The most distinctive feature of this site is a tryptophan on the target's surface, set among strands rich in tyrosine, valine and phenylalanine. The target is a Peptidase M23 domain-containing protein from Bacteroidota, and the binder is a 64-residue minibinder. Structures and binding effects alike are computed inferences here, not observations.

Target sequence: MKLYKFKYSLLFISILLTTVNCSKNDTFDNNAGGGEPLIADGCDGYAYPNWVTSPHKLPYPVGQSYRIGLSHCSGAEHSVGLPDQFAIDILMDIGTLVTAARAGYIVYVEESGLDFEETNNVVVLLDEDSYFMQYQHLTHNGAIVEEGQFVEAGDPIGYSGASGNARAPHLHFVATDWDFSKPYGTYPYESFQITFSNTAENPRSLIQNETYEALPY

Starting binder sequence: MSEKVTEEEARKIGEKEKNPKEVQVLPPEEGTYLVMVTYEEDGKTKRLLLIVRPSGKVTRIPLD

Predicted structure:
Amino acid sequence: MKLYKFKYSLLFISILLTTVNCSKNDTFDNNAGGGEPLIADGCDGYAYPNWVTSPHKLPYPVGQSYRIGLSHCSGAEHSVGLPDQFAIDILMDIGTLVTAARAGYIVYVEESGLDFEETNNVVVLLDEDSYFMQYQHLTHNGAIVEEGQFVEAGDPIGYSGASGNARAPHLHFVATDWDFSKPYGTYPYESFQITFSNTAENPRSLIQNETYEALPY
Amino acid sequence: MSEKVTEEEARKIGEKEKNPKEVQVLPPEEGTYLVMVTYEEDGKTKRLLLIVRPSGKVTRIPLD
Repeated sequence: MKLYKFKYSLLFISILLTTVNCSKNDTFDNNAGGGEPLIADGCDGYAYPNWVTSPHKLPYPVGQSYRIGLSHCSGAEHSVGLPDQFAIDILMDIGTLVTAARAGYIVYVEESGLDFEETNNVVVLLDEDSYFMQYQHLTHNGAIVEEGQFVEAGDPIGYSGASGNARAPHLHFVATDWDFSKPYGTYPYESFQITFSNTAENPRSLIQNETYEALPY
Repeated sequence: MSEKVTEEEARKIGEKEKNPKEVQVLPPEEGTYLVMVTYEEDGKTKRLLLIVRPSGKVTRIPLD
């Protein structure tokens, strides 16, 4: 996905949770090498849709389990305030089958890029609520679908990869809206928070470093 | 060698569809434009999405 020029803010908002009780020092004070949670799950200040009734399914076949890399507001390209702040990286070997998270039309297919090379392979689905579901870093010639095709949740989309200079193989999955209100030359869309109804509890979406199984629906 | 479709050309393609009340063009992705055409038919607001490739090939998706 090409982005318009925008400014990155390097401002990290650290929420220091201090608990006062009658017993002992809070472990937050002595984190010298990490065992503590890295960050709170989800993006602070955002309301999340009810995961139990979410229209979104995990974008991989029922019965498969994958670990989450970067997730909502977890840093790097998913940092707070960036266009992809609500993106989810699902760690997958090159050639792993990915599926439609909900019903919609395929509106864009790029699949010519090679893994670990500059061209990013992407499939974009437009759903009935006018949101775009983006499947990025697909492998070379890895799209199963074509533009104009209608798909149902769970239908094959393509195969994951490492295109677009991905540092390691994964699926970069992000929901974005259609925003025509912004002036020409500004970024025309932003990602938004989603939850998934066919997996373990995820009231603030999928947690970085956790593994989620796609359950029947 | 044909030139790539411009935003203005993509908009004009949308403006020729139905009697639109509105034509909205997203900024291009690798020269491909998404054009949303909103129109009235039988008292209902309807939407048509066009995928306009750089070559000028158009895919039409009725959304309603």

The tryptophan is Trp178. Around it lie the target's Val107, Tyr108, Val124 and Phe132, with Phe180 in a nearby loop and Glu147 supplying a negative charge at another edge. The starting binder covered this surface mainly with its four strands: Leu26, Leu34, Met36 and Leu49 all packed against Trp178, while Arg53 formed a salt bridge with Glu147. This design was the first template. Each variant was built on the template of the moment and compared with it.

The first variant was p.Thr32Phe, in the binder's strand 2. Thr32 was a small side chain resting against the target's Tyr108. What happened to predicted binding was that it went down, so the template was kept. Phe32 could not be placed with confidence, leaving its contacts unknown. The bulk of a phenyl ring may have been hard to fit where threonine had sat.

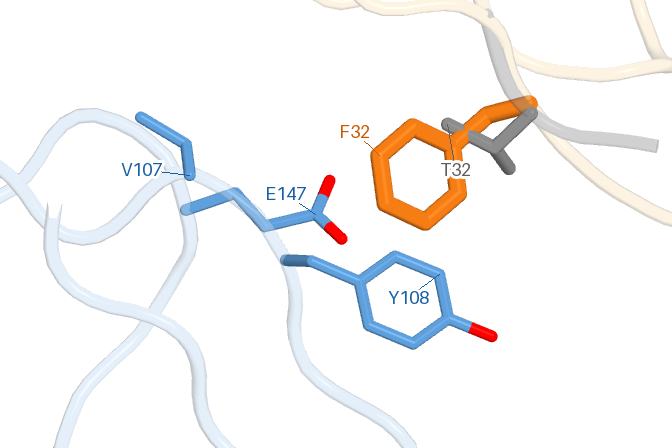
Close-up of p.Thr32Phe, with the old side chain in gray, the new one in orange and the target's Val107, Tyr108 and Glu147 in blue. These views use one predicted model apiece and draw its polar contacts as dashes; the text follows the consensus of the predictions, so the two can differ.

p.Leu63Tyr changed strand 4 near the binder's C-terminus, where Leu63 packed on the target's Tyr105 and Leu126. The variant was predicted to bind the target less avidly than the template, which stayed unchanged. No reliable position emerged for Tyr63. One plausible reason is that tyrosine brought extra size and a polar hydroxyl to a spot that leucine had filled with purely apolar contact.

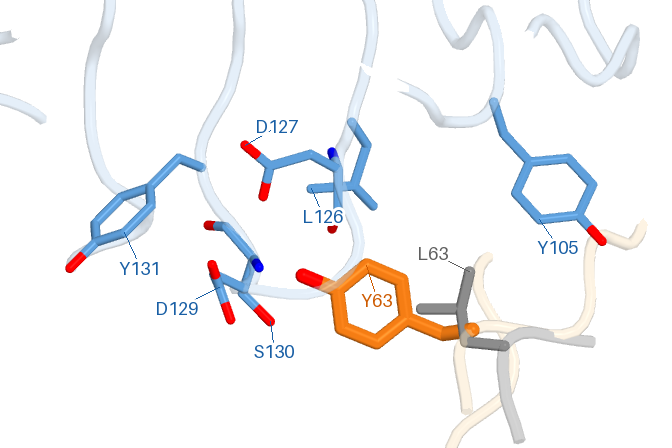
Close-up of p.Leu63Tyr in the binder, with target residues including Tyr105, Leu126 and Ser130.

The next variant, p.Val25Ile, lay in strand 1 at the margin of the interface, where Val25 only grazed the target's Phe180. Where this mutation was made, the binder's predicted affinity slipped, and the template was retained. The placement of Ile25 was uncertain, and so slight an original contact does not explain the loss.

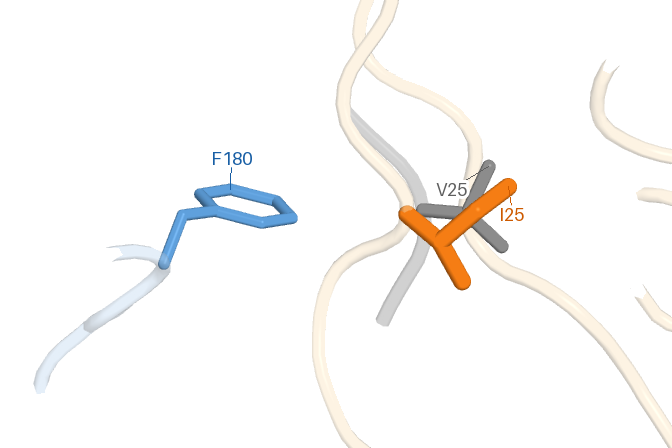
Close-up of p.Val25Ile in the binder, with the target's Phe180.

p.Glu30Tyr was made in the loop after strand 1. Glu30 had little more than a passing contact with the target's Tyr108. As a result of the mutation, computed affinity held, at about the template's level, and the change was not carried forward. Tyr30 did pack on Tyr108, and the binder's Glu7 settled against the target's Tyr184, but the pose shifted and the binder's Leu63 lost its contact with Tyr105. The new aromatic contact may simply have been offset by that loss.

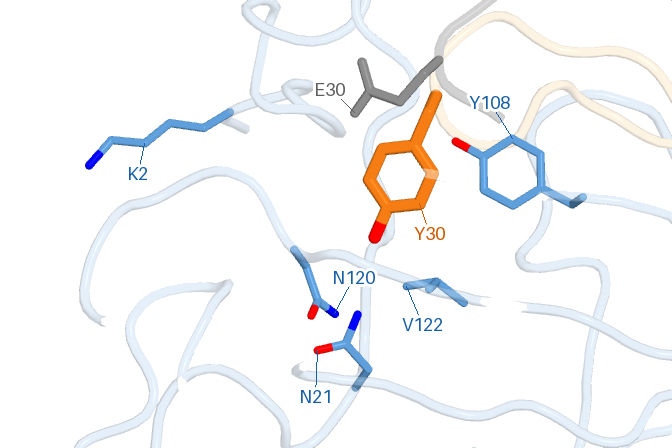
Close-up of p.Glu30Tyr in the binder, with target residues including Tyr108, Asn120 and Val122.

Two mutations were then made together, p.Glu7Lys + p.Arg47Ile. Glu7, in helix 1, lay at the fringe of the target's Tyr184, while Arg47, in strand 3, hydrogen-bonded to the target's Ser130. Within the binding region, the pair was predicted to disfavor binding to the target, and the template stood. Neither new side chain had a dependable position. Isoleucine cannot replace arginine's side-chain hydrogen bond, which may have contributed, but the two effects cannot be separated.

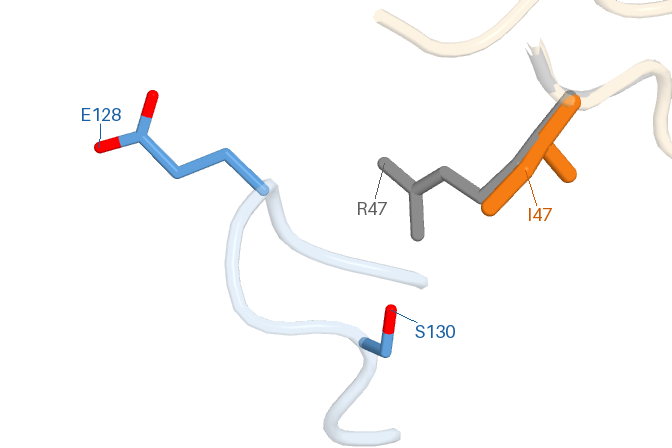
Close-up of p.Arg47Ile in the binder, with the target's Glu128 and Ser130.

p.Leu49Ala trimmed a side chain in strand 3. Leu49 packed on the target's Val107 and Trp178. Predicted binding with this variant went down, and leucine remained in the template. Ala49 could not be positioned confidently, but its much smaller side chain offers less apolar surface to cover Val107 and Trp178, a likely reason for the loss.

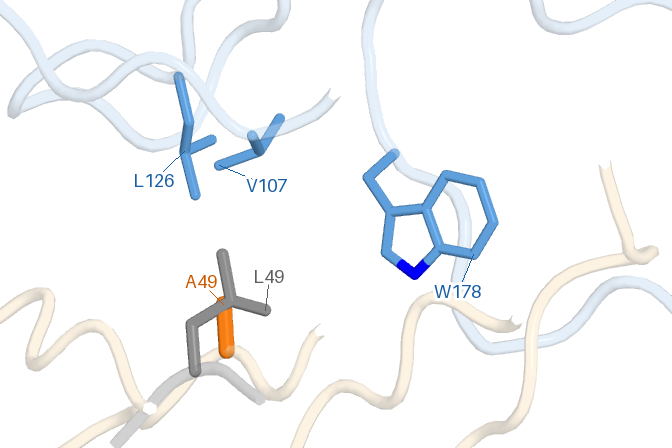
Close-up of p.Leu49Ala in the binder, with the target's Val107, Leu126 and Trp178.

Another pair followed, p.Pro28Phe + p.Met36Trp. Pro28, in strand 1, had no steady contact with the target, while Met36, in strand 2, packed on the target's Trp178. The variant was predicted to bind the target more avidly than the template, and both mutations were carried forward. Phe28 packed on Tyr108, Val124, Phe132 and Trp178, and Trp36 on Phe132 and Phe180. The pose shifted, and the binder's Leu49 gave up its contact with Val107. The added aromatic surface probably suited this apolar, ring-rich patch, though the pair does not show how much each mutation gave.

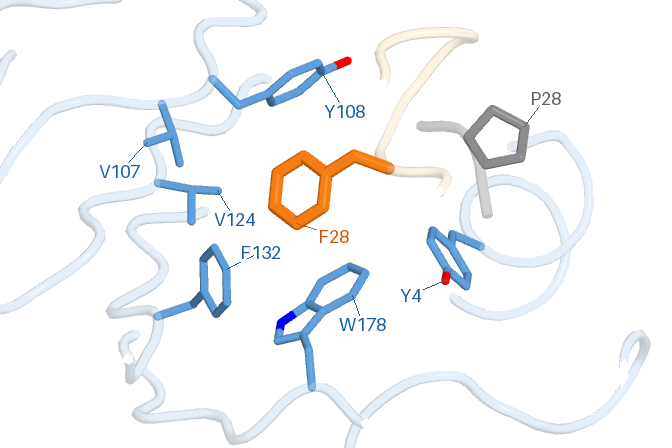
Close-up of p.Pro28Phe in the binder, with target residues including Tyr108, Val124, Phe132 and Trp178.

On this new template, p.Glu29Asn altered strand 1 next to Phe28. Glu29 packed on the target's Tyr108. Where the mutation was made, the binder's predicted affinity climbed, and Asn29 entered the template. Asn29 still packed on Tyr108. The pose shifted and the binder's Leu26 gained contact with Phe132. Losing a negative charge beside a largely apolar surface may have helped.

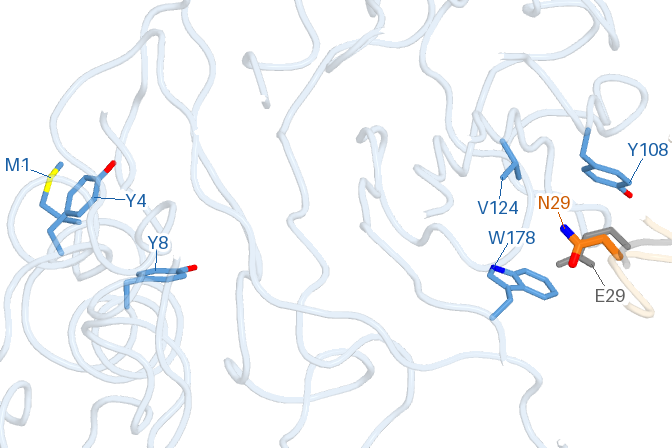
Close-up of p.Glu29Asn in the binder, with target residues including Tyr108, Val124 and Trp178.

p.Val25Thr returned to the margin of strand 1, where Val25 still made only marginal contact with the target's Phe180. As a result of the mutation, computed affinity decreased, and valine was kept. Thr25 touched Phe180 just as lightly, although the pose shifted. The contacts give no clear reason for the drop.

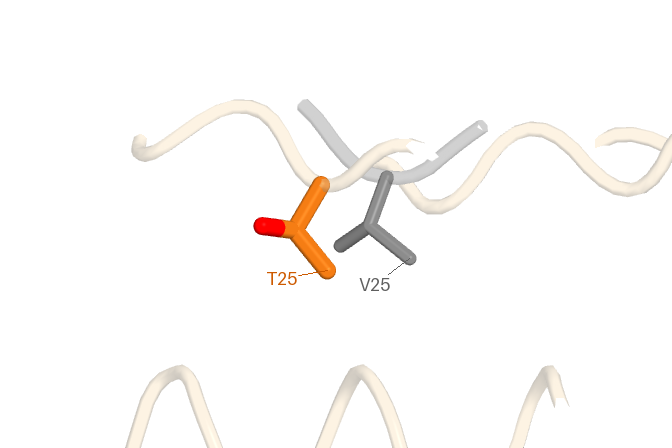
Close-up of p.Val25Thr in the binder, where no target residue is close enough to be drawn.

p.Phe28Tyr added a hydroxyl to the strand 1 aromatic that packed on the target's Tyr108, Val124, Phe132 and Trp178. Within the binding region, this mutation was predicted to disfavor binding strongly, and Phe28 stayed in the template. Tyr28 hydrogen-bonded to the target's Gln134 but lost Phe132. The pose shifted: the binder's Leu26 also lost Phe132, and Leu34 lost both Val107 and Phe132. New contacts included a side-chain hydrogen bond from Gln24 to the backbone of Phe180. The added polar group seems to have cost more apolar packing than its hydrogen bond repaid.

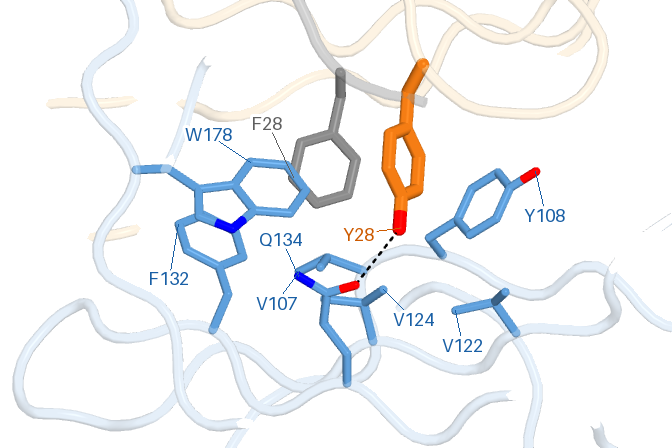
Close-up of p.Phe28Tyr in the binder, with target residues including Tyr108, Phe132, Gln134 and Trp178.

p.Leu26Ile was a subtle change in strand 1, swapping one apolar side chain for another of the same size. Leu26 packed on the target's Phe132, Trp178 and Phe180. What happened to predicted binding was that it went down by a large margin, so leucine was retained. Ile26 kept Trp178 and Phe180 but lost Phe132. The pose shifted, and the binder's Asn29 gained a hydrogen bond to Tyr108. The different branching of isoleucine may have filled the space less well.

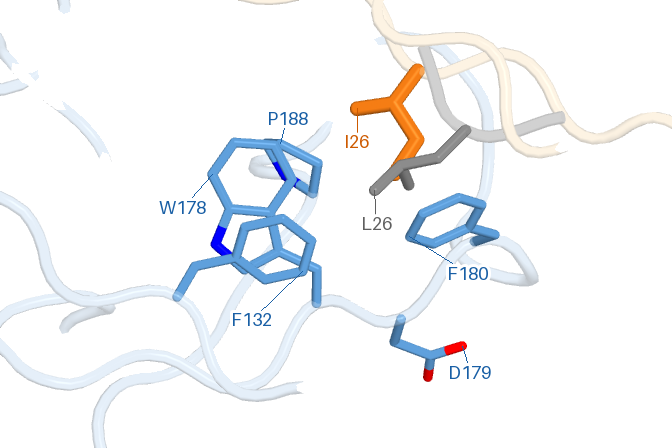
Close-up of p.Leu26Ile in the binder, with target residues including Phe132, Trp178 and Phe180.

p.Asn29Met revisited the strand 1 position where Asn29 packed on the target's Tyr108. The variant was predicted to bind the target more avidly than the template, and Met29 was carried forward. It still packed on Tyr108 and also reached Val122, Val124, Gln134 and Trp178. A longer, apolar side chain could plausibly cover more of this surface.

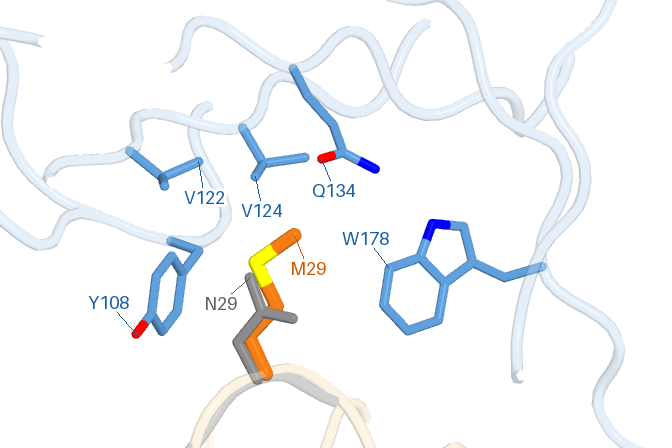
Close-up of p.Asn29Met in the binder, with the target's Tyr108, Val122, Val124, Gln134 and Trp178.

p.Met29Gln tested a side chain of similar length but with a polar amide, in place of the methionine that covered those five target residues. Where the mutation was made, the binder's predicted affinity slipped a long way, and Met29 stayed. Gln29 kept only Tyr108. The binder's Leu26 lost Phe132, and Phe28 lost Val107. The polar amide was probably a poor substitute among apolar neighbors.

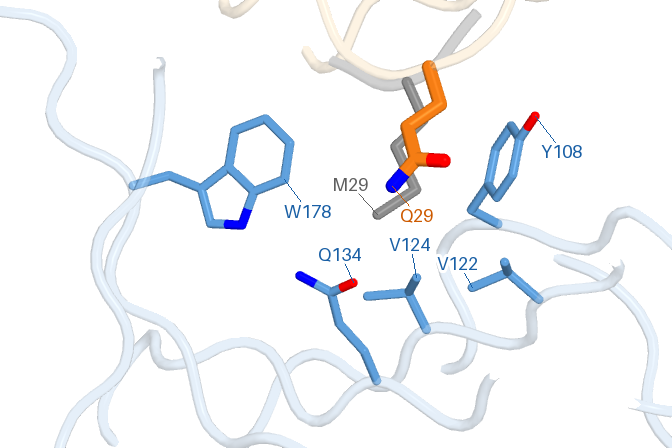
Close-up of p.Met29Gln in the binder, with the target's Tyr108, Val122, Val124, Gln134 and Trp178.

p.Ile61Leu was made in strand 4, where Ile61 packed on the target's Tyr105 and Gly148. As a result of the mutation, computed affinity decreased, and isoleucine was kept. Leu61 packed on the same two residues, so the contacts do not explain the result.

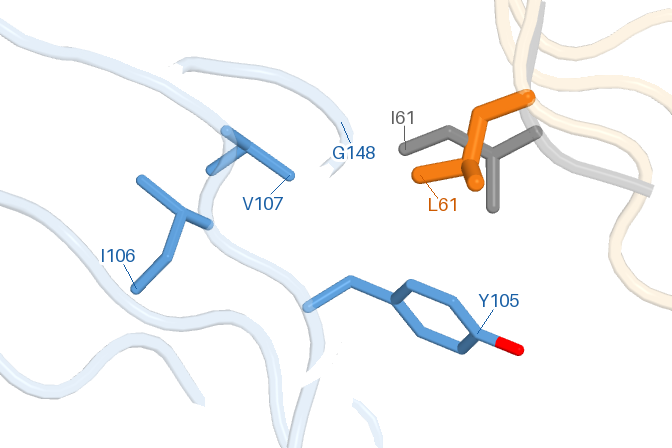
Close-up of p.Ile61Leu in the binder, with the target's Tyr105, Ile106, Val107 and Gly148.

p.Met29Lys + p.Trp36Met changed two positions at once. Met29 held its broad contact around the target's Tyr108 and Trp178, and Trp36 packed on Phe132 and Phe180. Within the binding region, the pair was predicted to disfavor binding strongly, and the template was unchanged. Lys29 packed on Tyr108 and Val124 and hydrogen-bonded to Gln134, Met36 kept only Phe180, and the binder's Phe28 lost Val107. A positive charge in an apolar area and a smaller side chain at position 36 could each have hurt; their shares are unknown.

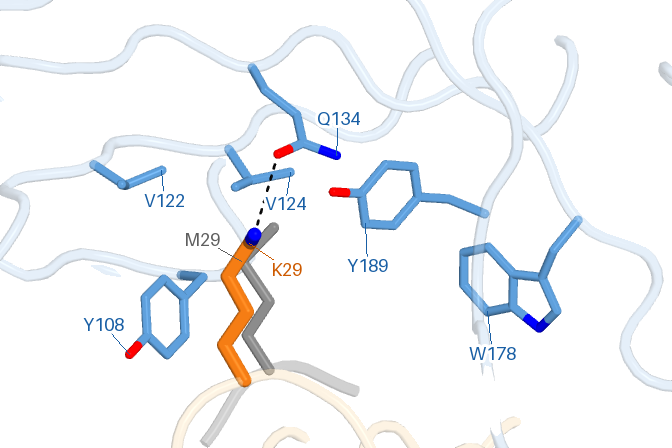
Close-up of p.Met29Lys in the binder, with target residues including Tyr108, Val124, Gln134 and Trp178.

p.Phe28Met replaced the strand 1 aromatic, which by now packed on the target's Val107, Tyr108, Val124, Phe132 and Trp178. Predicted binding with this variant went down, and phenylalanine was kept. Met28 retained every one of those contacts except Val107, and the pose shifted. Losing the flat aromatic ring may have weakened packing against the target's own rings.

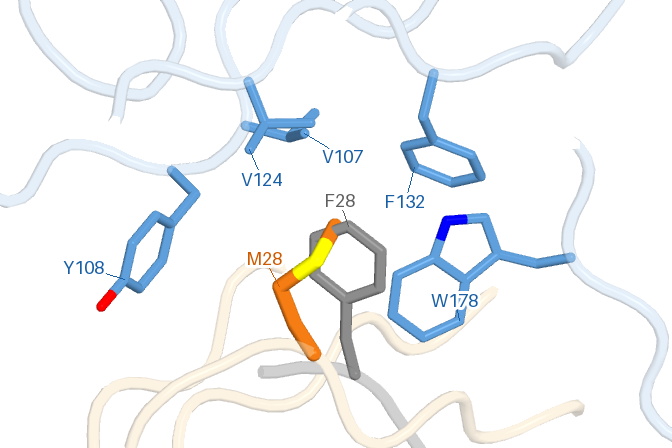
Close-up of p.Phe28Met in the binder, with the target's Val107, Tyr108, Val124, Phe132 and Trp178.

The overall best was therefore the starting design with p.Pro28Phe + p.Glu29Met + p.Met36Trp, its methionine reached by way of asparagine. It was predicted to bind far better than the start.

Final binder sequence: MSEKVTEEEARKIGEKEKNPKEVQVLPFMEGTYLVWVTYEEDGKTKRLLLIVRPSGKVTRIPLD

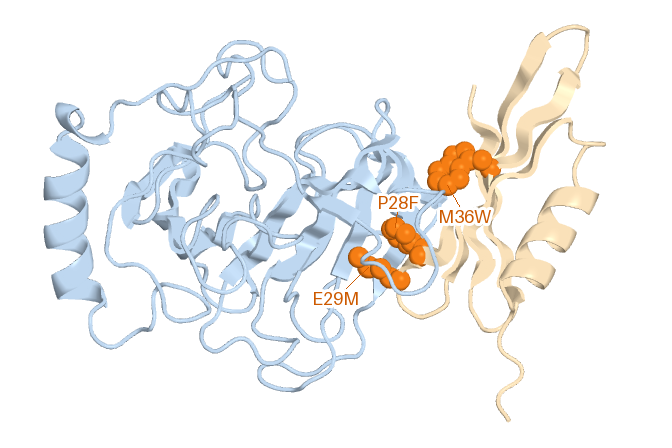
The whole final complex, with the target in pale blue, the binder in pale orange and the side chains that differ from the start as orange spheres.

Overall, the predictions favored a binder that lays apolar side chains across Trp178 and its neighbors. Position 28 wanted phenylalanine: tyrosine and methionine both fared worse. Position 29 wanted a long apolar side chain, with methionine ahead of asparagine and far ahead of glutamine; lysine also did badly, but only alongside a change at 36. Tryptophan at 36 fitted well against Phe132 and Phe180, though it was never tested alone. Leucine was favored at 26, where even isoleucine was costly, and at 49 and 63 over the alternatives tried.

At the edges, the predictions favored keeping Thr32 small, Ile61 as it was, and Val25 despite its faint contact. Position 30 tolerated tyrosine without gain. Arg53 paired its positive charge with the target's Glu147, a sensible match that was never tested by mutation. The chief things to avoid were polar or charged groups at the apolar center, even when they gained a hydrogen bond, and trimming side chains that cover Trp178.